A nanobody against an Otophysi immunoglobulin domain

The surface this nanobody covered was made mostly of beta strands, with exposed backbone along one stretch, a patch of oily and aromatic side chains beside it, and several positively charged residues. It belongs to an immunoglobulin domain-containing protein from Otophysi. All structures and binding outcomes here were computed, and none has been tested by experiment.

Target sequence: MKILLIFTLCLISDGGASKKVTGYSGGGVLIKCKYDTEYREKQKYFCKGSVPGCSDQIKTGAKNEWINSGRFSLFDDTKSAEFSVMIRELTVEDTGTYHCGVDISWGNDIYTPVELKVKEGE

Starting nanobody: QVQLQESGGGLVQAGGSLRLSCTTSGRTSSIYLLSWFRQAPGEEREFVGAIFWSSGSTYYADSVKGRFTISRDNAKNTFYLQMNSLKTEDTAVYYCAAFPRDDDEDDDVFLGYWGQGTQVTVSS

Co-folded model of the target and the binder:
């Protein structure tokens, strides 16, 4: 019943929202990744692993069209300032940490973490 | 739970046409994206095209642009892939995939559901 407890909880609970996704083996998932409008012209990517060292699964500078690479697809919607990543034919081995990325060339990239858990299909 | 059923596959000679259908059923209040994929033996599924439900905007892989058209009939919960000027390279099992909205989840994540596929065989 002290202001100190409330202050401490506020400091501890500071954190960006990460996306937590449960998918099913054999299915797919589509994830929307929002970005600030100043980054409309930057390349967008989706990578697996922790940062730094995240392994690109798909990366493109193309705008307003679907780009496909293996089981991954990416659509950068510059009007809405968001890009969509599709993952197809999920397997349990796809479970892991991913990041929506914005490539800032010679600066720090912008990352949004995505935690994917893939369960055996039905 | 969304269920998808493809139909309309078959044998056709090169230069011919087929129209595939994808009928959706089950729990779906809205669809965000519907897409067609195909898989030839020994290969991974290949993107064919997609339609955003709300805008009706369509997008196609370069290999099928100008030959294939996606359309929808909301009254029948059915989506179509019209395939014209077919080539032997178009031989594959064709799948529709739907990404419906889920009211219980963030508007940023959509689970994908597949149909069982329909075989298209193009002979020379």
């Amino acid at each position: 019943m002290k202001i100190l407890l409330i202050f401490t909880l506020c400091l501890i609970s500071d954190g960006g929202a990460s996306k937590k996704v449960t998918g099913y083996s054999g299915g797919g998932v589509l994830i929307k990744c929002k970005y600030d409008t100043e980054y409309r012209e930057k390349q967008k990517y989706f990578c697996k692993g922790s940062v730094p060292g995240c392994s690109d699964q798909i990366k493109t500078g193309a705008k307003n069209e679907w780009i496909n690479s293996g089981r991954f697809s990416l659509f950068d919607d510059t009007k809405s300032a968001e890009f969509s990543v599709m993952i197809r034919e999920l397997t349990v081995e796809d479970t892991g940490t991913y990041h929506c990325g914005v490539d800032i060339s010679w600066g720090n990239d912008i990352y949004t973490p995505v935690e994917l858990k893939v369960k055996e299909g039905e | 739970q969304v269920q998808l059923q493809e139909s309309g596959g078959g044998l056709v000679q090169a230069g011919g046409s087929l129209r595939l259908s994808c009928t959706t059923s089950g729990r779906t209040s809205s669809i965000y994206l519907l897409s067609w994929f195909r898989q030839a033996p020994g290969e991974e599924r290949e993107f064919v095209g997609a339609i955003f439900w709300s805008s009706g905007s369509t997008y196609y892989a370069d290999s099928v642009k100008g030959r294939f058209t996606i359309s929808r009939d909301n009254a029948k919960n059915t989506f179509y892939l019209q395939m014209n000027s077919l080539k032997t390279e178009d031989t594959a099992v064709y799948y529709c995939a739907a990404f419906p909205r889920d009211d219980d989840e963030d508007d940023d994540v959509f689970l994908g559901y597949w149909g069982q596929g329909t075989q298209v065989t193009v002979s020379s």

Residues are numbered sequentially along each chain, without an antibody numbering scheme. CDR1, CDR2 and CDR3 are the binder's variable loops, and "the parent" is the best design so far, from which each variant was made.

The first variant changed binder glutamate 105 to glutamine in CDR3, where the glutamate had no steady target contact. My guess from the modeling was that this greatly strengthened binding, and the variant became the parent. Gln105 lay against target Thr22 and hydrogen-bonded to its backbone. Binder Leu111 also reached target Tyr24, and binder Arg101 no longer sat near the like-charged target Lys32. A neutral amide probably suited this spot because it can donate a hydrogen bond and sheds water more easily than a carboxylate.

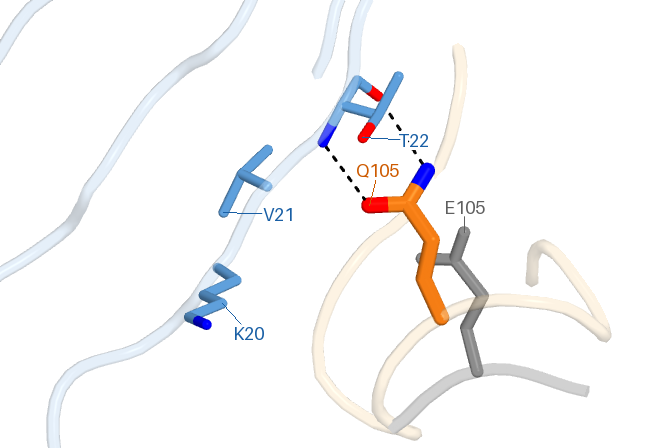
Glutamate 105 to glutamine, with the old side chain gray, the new one orange, and target Lys20, Val21 and Thr22 blue. Throughout, dashed lines are the polar contacts of just the one model drawn; the text goes by what most predictions agree on, which may be fewer bonds.

Next came tyrosine 59 to leucine in CDR2, with phenylalanine 99 to histidine in CDR3. The tyrosine had touched target Trp66 and Phe75, and the phenylalanine target Val29, Leu30 and Met86. Given both swaps, the model expected greatly diminished binding. It found no reliable pose. Losing one ring and making another polar may have spoiled the hydrophobic packing, though neither swap could be blamed alone.

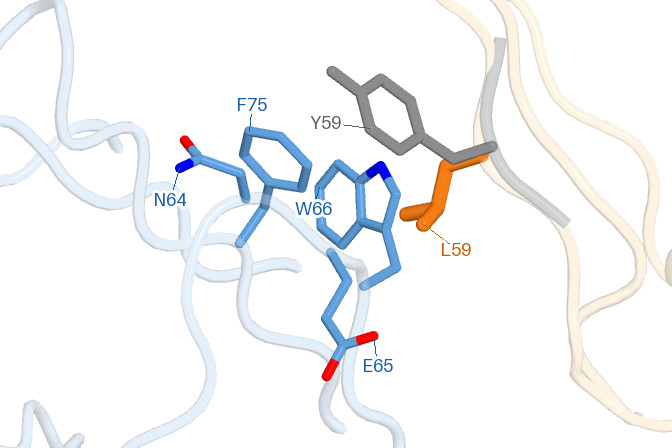
Tyrosine 59 to leucine, overlaid on the parent's pose near target Asn64, Glu65, Trp66 and Phe75.

Binder glycine 112 to tyrosine altered a CDR3 residue whose backbone hydrogen-bonded to that of target Gly28. The predicted verdict was strongly unfavorable. The complex could not be placed with confidence, but a large, rigid ring may have fit poorly so close to the target strand.

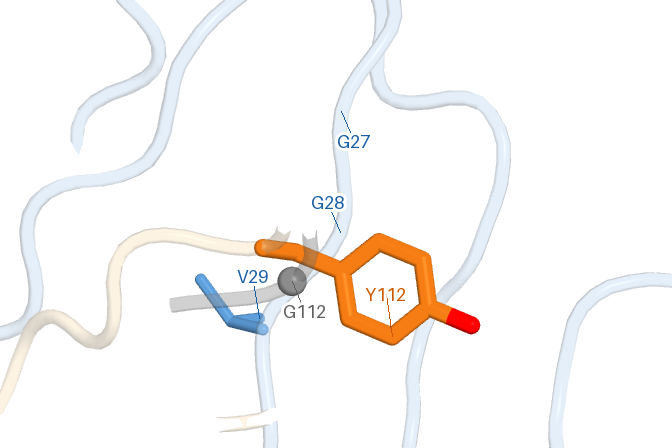
Glycine 112 to tyrosine, overlaid on the parent's pose near target Gly27, Gly28 and Val29.

Also in CDR3, phenylalanine 110 to methionine replaced a residue that rested on target Leu30 and Lys32 and paired its backbone with Leu30. Judged against the parent, the variant's modeled hold was far looser. Those contacts survived, although binder Arg101 again approached target Lys32. A flexible methionine probably covered the surface less well than a flat ring.

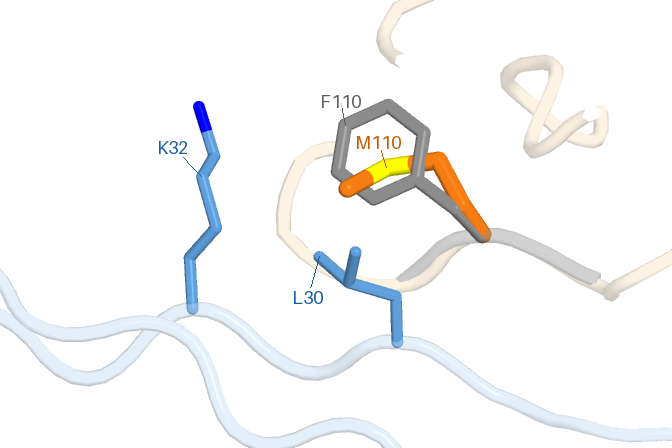
Phenylalanine 110 to methionine, beside target Leu30 and Lys32.

In CDR2, phenylalanine 52 to isoleucine replaced a ring lying against target Trp66 and Phe75. According to the structural model, this decreased binding. Ile52 kept no steady contact, presumably because it was too short to reach the aromatic pair.

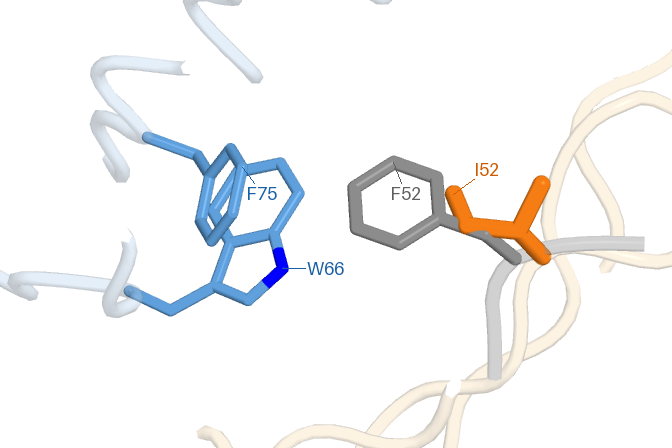
Phenylalanine 52 to isoleucine, with target Trp66 and Phe75.

Binder glutamine 105 to glycine changed the residue that touched and hydrogen-bonded to target Thr22. Following the swap, the computed complex showed impaired binding. Gly105 had no lasting contact, and binder Leu111 left target Tyr24, though binder Tyr32 gained a hydrogen bond to target Ser84. Since glycine is also neutral, glutamine seemed to offer more than the removal of a charge.

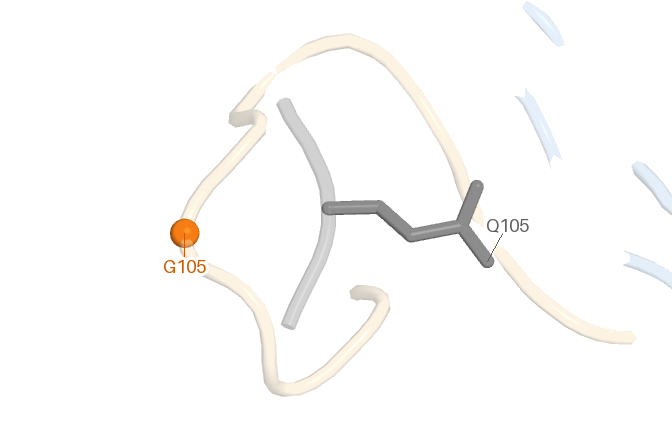
Glutamine 105 to glycine, with the parent overlaid on the variant's pose and no target residue close enough to draw.

Alanine 50 to glycine took a methyl group from CDR2, where it had only grazed target Trp66. My model-based guess was that binding weakened sharply. Gly50 made no steady contact, binder Phe47 lost target Asn68, and binder Tyr59 traded target Trp66 for Asn64. Binder Glu44 met target Gly70, while binder Asp62 neared the like-charged target Glu65. The methyl may have helped hold its larger neighbors in place.

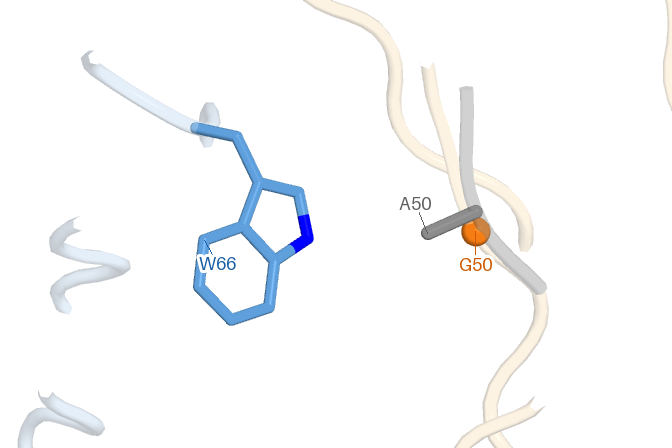
Alanine 50 to glycine, with target Trp66.

In CDR1, tyrosine 32 to tryptophan enlarged a ring that sat on target Leu30 and Lys32. Given this swap, the model expected much poorer binding. Trp32 touched the same residues, so the contacts did not explain the drop.

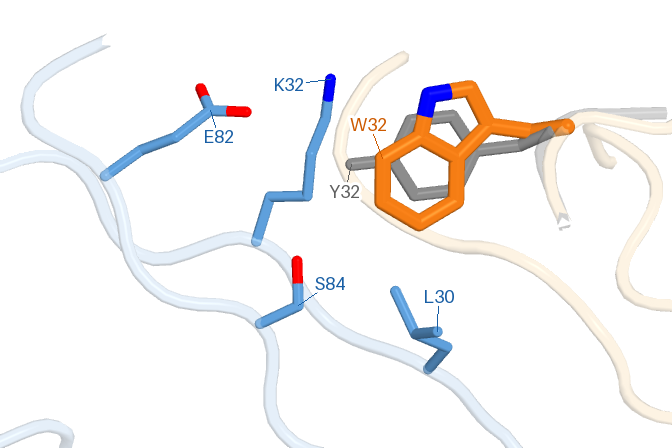
Tyrosine 32 to tryptophan, with target Leu30, Lys32, Glu82 and Ser84.

Binder phenylalanine 52 to leucine revisited the contact with target Trp66 and Phe75. The computed verdict was unfavorable. Like isoleucine, leucine lost both partners, suggesting that this position needed a ring's reach and shape as well as oiliness.

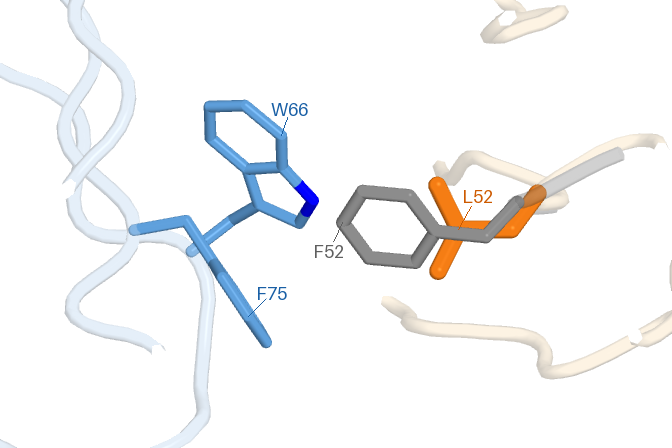
Phenylalanine 52 to leucine, with target Trp66 and Phe75.

Another variant combined binder tyrosine 32 to threonine with aspartate 108 to threonine. The tyrosine had covered target Leu30 and Lys32. The aspartate, in CDR3, had formed a salt bridge with target Lys19 and lain against target Lys32, their backbones hydrogen-bonded. Against the parent, the predicted hold was far looser. No dependable pose emerged, and the lost ring, the lost charge or both could have been responsible.

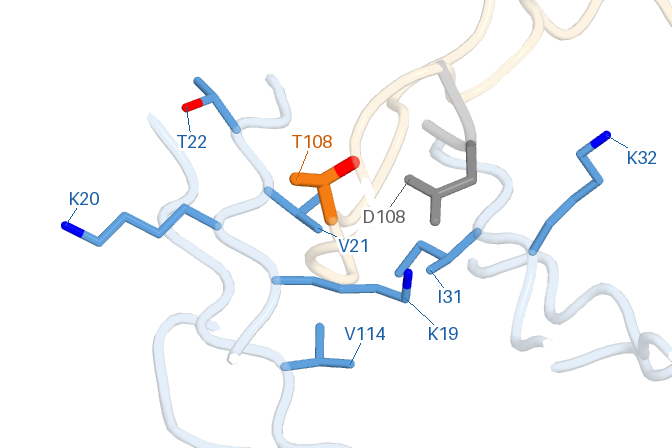
Aspartate 108 to threonine, overlaid on the parent's pose near target Lys19, Val21 and Lys32.

Binder leucine 111 to glycine removed the CDR3 side chain that touched target Tyr24. According to the model, binding decreased greatly. With no trustworthy pose the cause was uncertain, but glycine may have made the loop too flexible between residues that paired with the target's backbone.

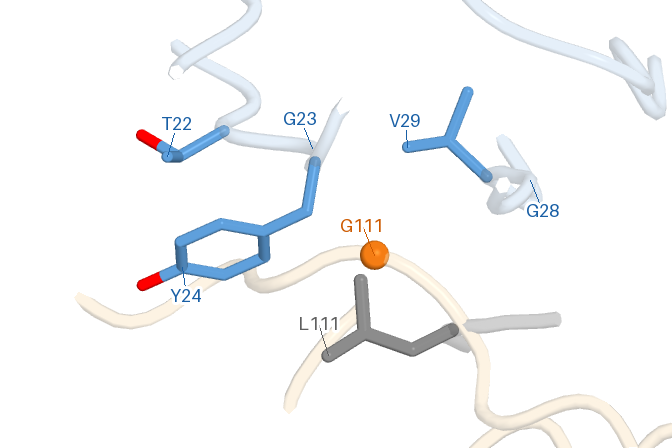
Leucine 111 to glycine, with target Thr22, Gly23, Tyr24, Gly28 and Val29.

Binder phenylalanine 99 to proline came together with leucine 111 to phenylalanine. The original phenylalanine had contacted target Val29, Leu30 and Met86, and the leucine target Tyr24. Following these swaps, predicted binding was severely impaired. The pose was again uncertain. Proline might have distorted CDR3, or the new ring might have crowded it, and the two effects could not be separated.

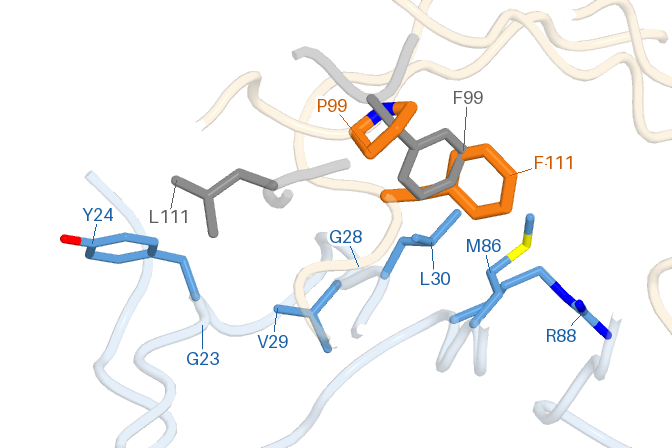
Leucine 111 to phenylalanine and phenylalanine 99 to proline, overlaid on the parent's pose near target Tyr24, Val29, Leu30 and Met86.

Binder leucine 33 to valine, at a CDR1 contact with target Trp66, was paired with aspartate 108 to leucine, at the contact with target Lys19 and Lys32. My guess from the prediction was much weaker binding. The model settled on no convincing arrangement. Both variants lacking binder Asp108 fared badly, which fit a role for its charge, but each carried a second swap.

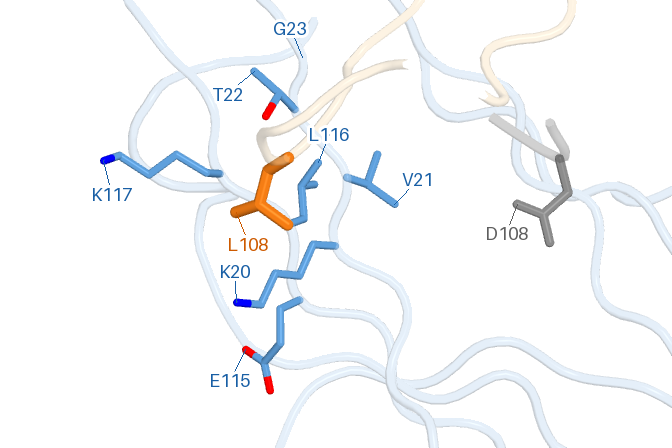
Aspartate 108 to leucine, overlaid on the parent's pose near target Lys20, Val21, Thr22 and Leu116.

Binder glycine 112 to leucine added a side chain where the backbone paired with target Gly28. Given this swap, the model expected improved binding, and the variant became the parent. Leu112 kept the hydrogen bond and nestled against target Gly28 and Arg88. Binder Tyr59 gained target Asn64, while binder Leu111 lost target Tyr24. Leucine probably filled space beside the arginine's hydrocarbon stem in a way that tyrosine's ring could not.

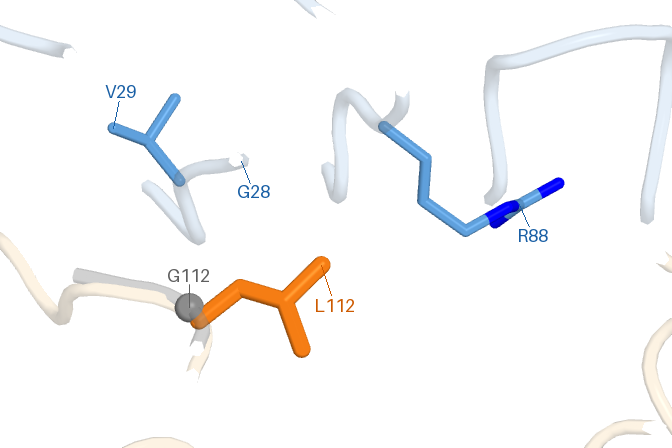
Glycine 112 to leucine, with target Gly28, Val29 and Arg88.

Binder leucine 33 to methionine changed a side chain resting on target Trp66. Judged against the new parent, the modeled hold was looser. Met33 still touched that tryptophan, but binder Leu112 lost target Arg88, and binder Asp62 approached the negative target Glu65. The longer chain may have nudged the nanobody out of position.

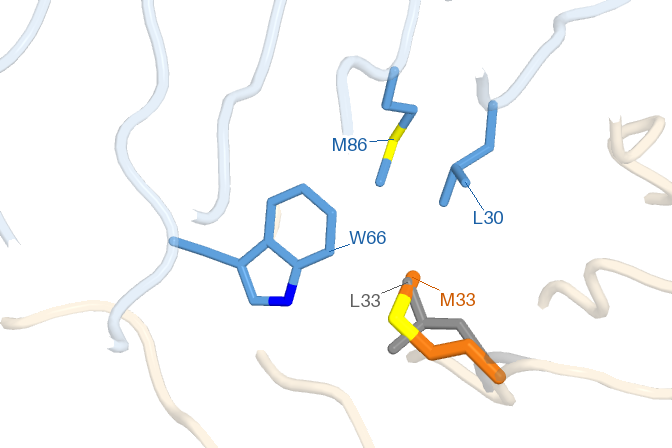
Leucine 33 to methionine, with target Leu30, Trp66 and Met86.

Tryptophan 53 to valine and threonine 58 to alanine changed two CDR2 residues with no steady target contact. According to the structural model, the pair increased binding, and both were carried into the parent. Neither new residue engaged the target, but binder Ala50 now sat against target Trp66. The loop may have settled more snugly, though neither swap could be credited alone.

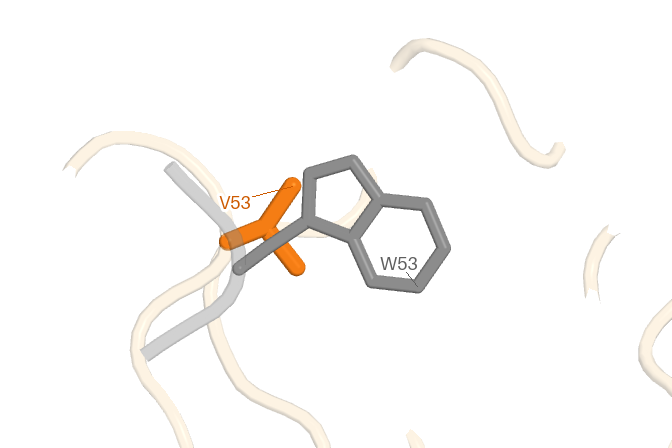
Tryptophan 53 to valine, with no target residue close enough to draw.

Arginine 101 to glutamine neutralized a CDR3 residue that had no lasting target contact in this parent. Following the swap, the computed complex showed essentially unchanged binding, and the parent was kept. Gln101 also stayed clear of the target, so there was probably little repulsion to relieve.

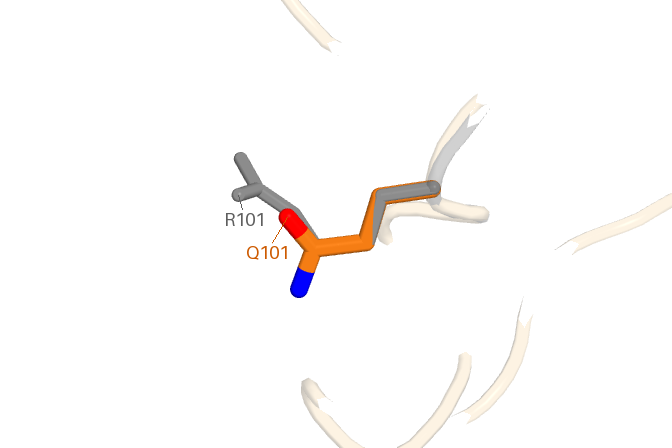
Arginine 101 to glutamine, with no target residue close enough to draw.

Binder leucine 112 to phenylalanine put a ring at the contact with target Gly28 and Arg88. The predicted verdict was strongly unfavorable. Phe112 kept those contacts and the backbone bond and added target Val29 and Met86, while binder Leu111 regained target Tyr24. The contacts alone did not explain the result, but as with tyrosine, a ring may have fit here only with strain.

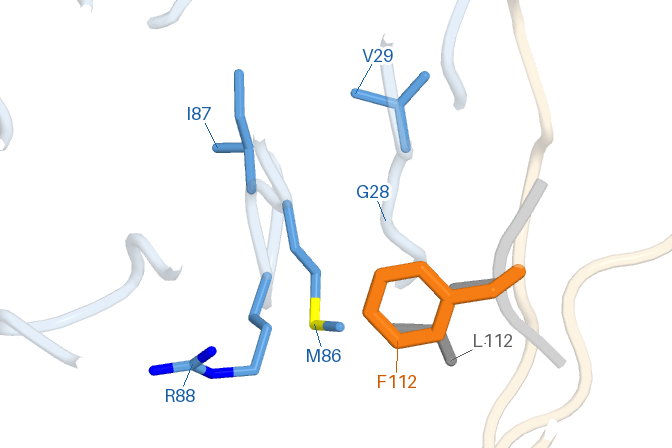
Leucine 112 to phenylalanine, with target Gly28, Val29, Met86, Ile87 and Arg88.

The best design overall carried tryptophan 53 to valine, threonine 58 to alanine, glutamate 105 to glutamine and glycine 112 to leucine. It was predicted to bind far better than the start, with a confidently modeled interface.

Final nanobody: QVQLQESGGGLVQAGGSLRLSCTTSGRTSSIYLLSWFRQAPGEEREFVGAIFVSSGSAYYADSVKGRFTISRDNAKNTFYLQMNSLKTEDTAVYYCAAFPRDDDQDDDVFLLYWGQGTQVTVSS

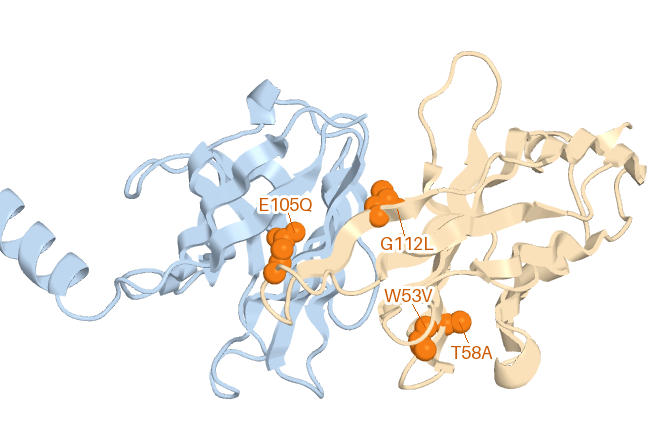
The whole final complex, with the target pale blue, the binder pale orange and the side chains that differ from the start as orange spheres.

For this target, the predictions favored a CDR3 that paired its backbone with target Lys32, Leu30 and Gly28 through binder positions 108, 110 and 112. Along that loop they preferred a neutral, hydrogen-bonding glutamine at 105, phenylalanine at 110, and leucine at both 111 and 112. Binder Asp108 near the target's lysines and binder Phe99 over target Leu30 and Met86 also looked worth keeping, although they were changed only in paired swaps.

Around target Trp66 and Phe75, the predictions favored a binder with an aromatic ring at 52, leucine at 33, alanine at 50 and, less certainly, tyrosine at 59. They argued against glycine at binder positions 50, 105 and 111, methionine at 33 and 110, tryptophan in place of Tyr32, and aromatic rings at 112.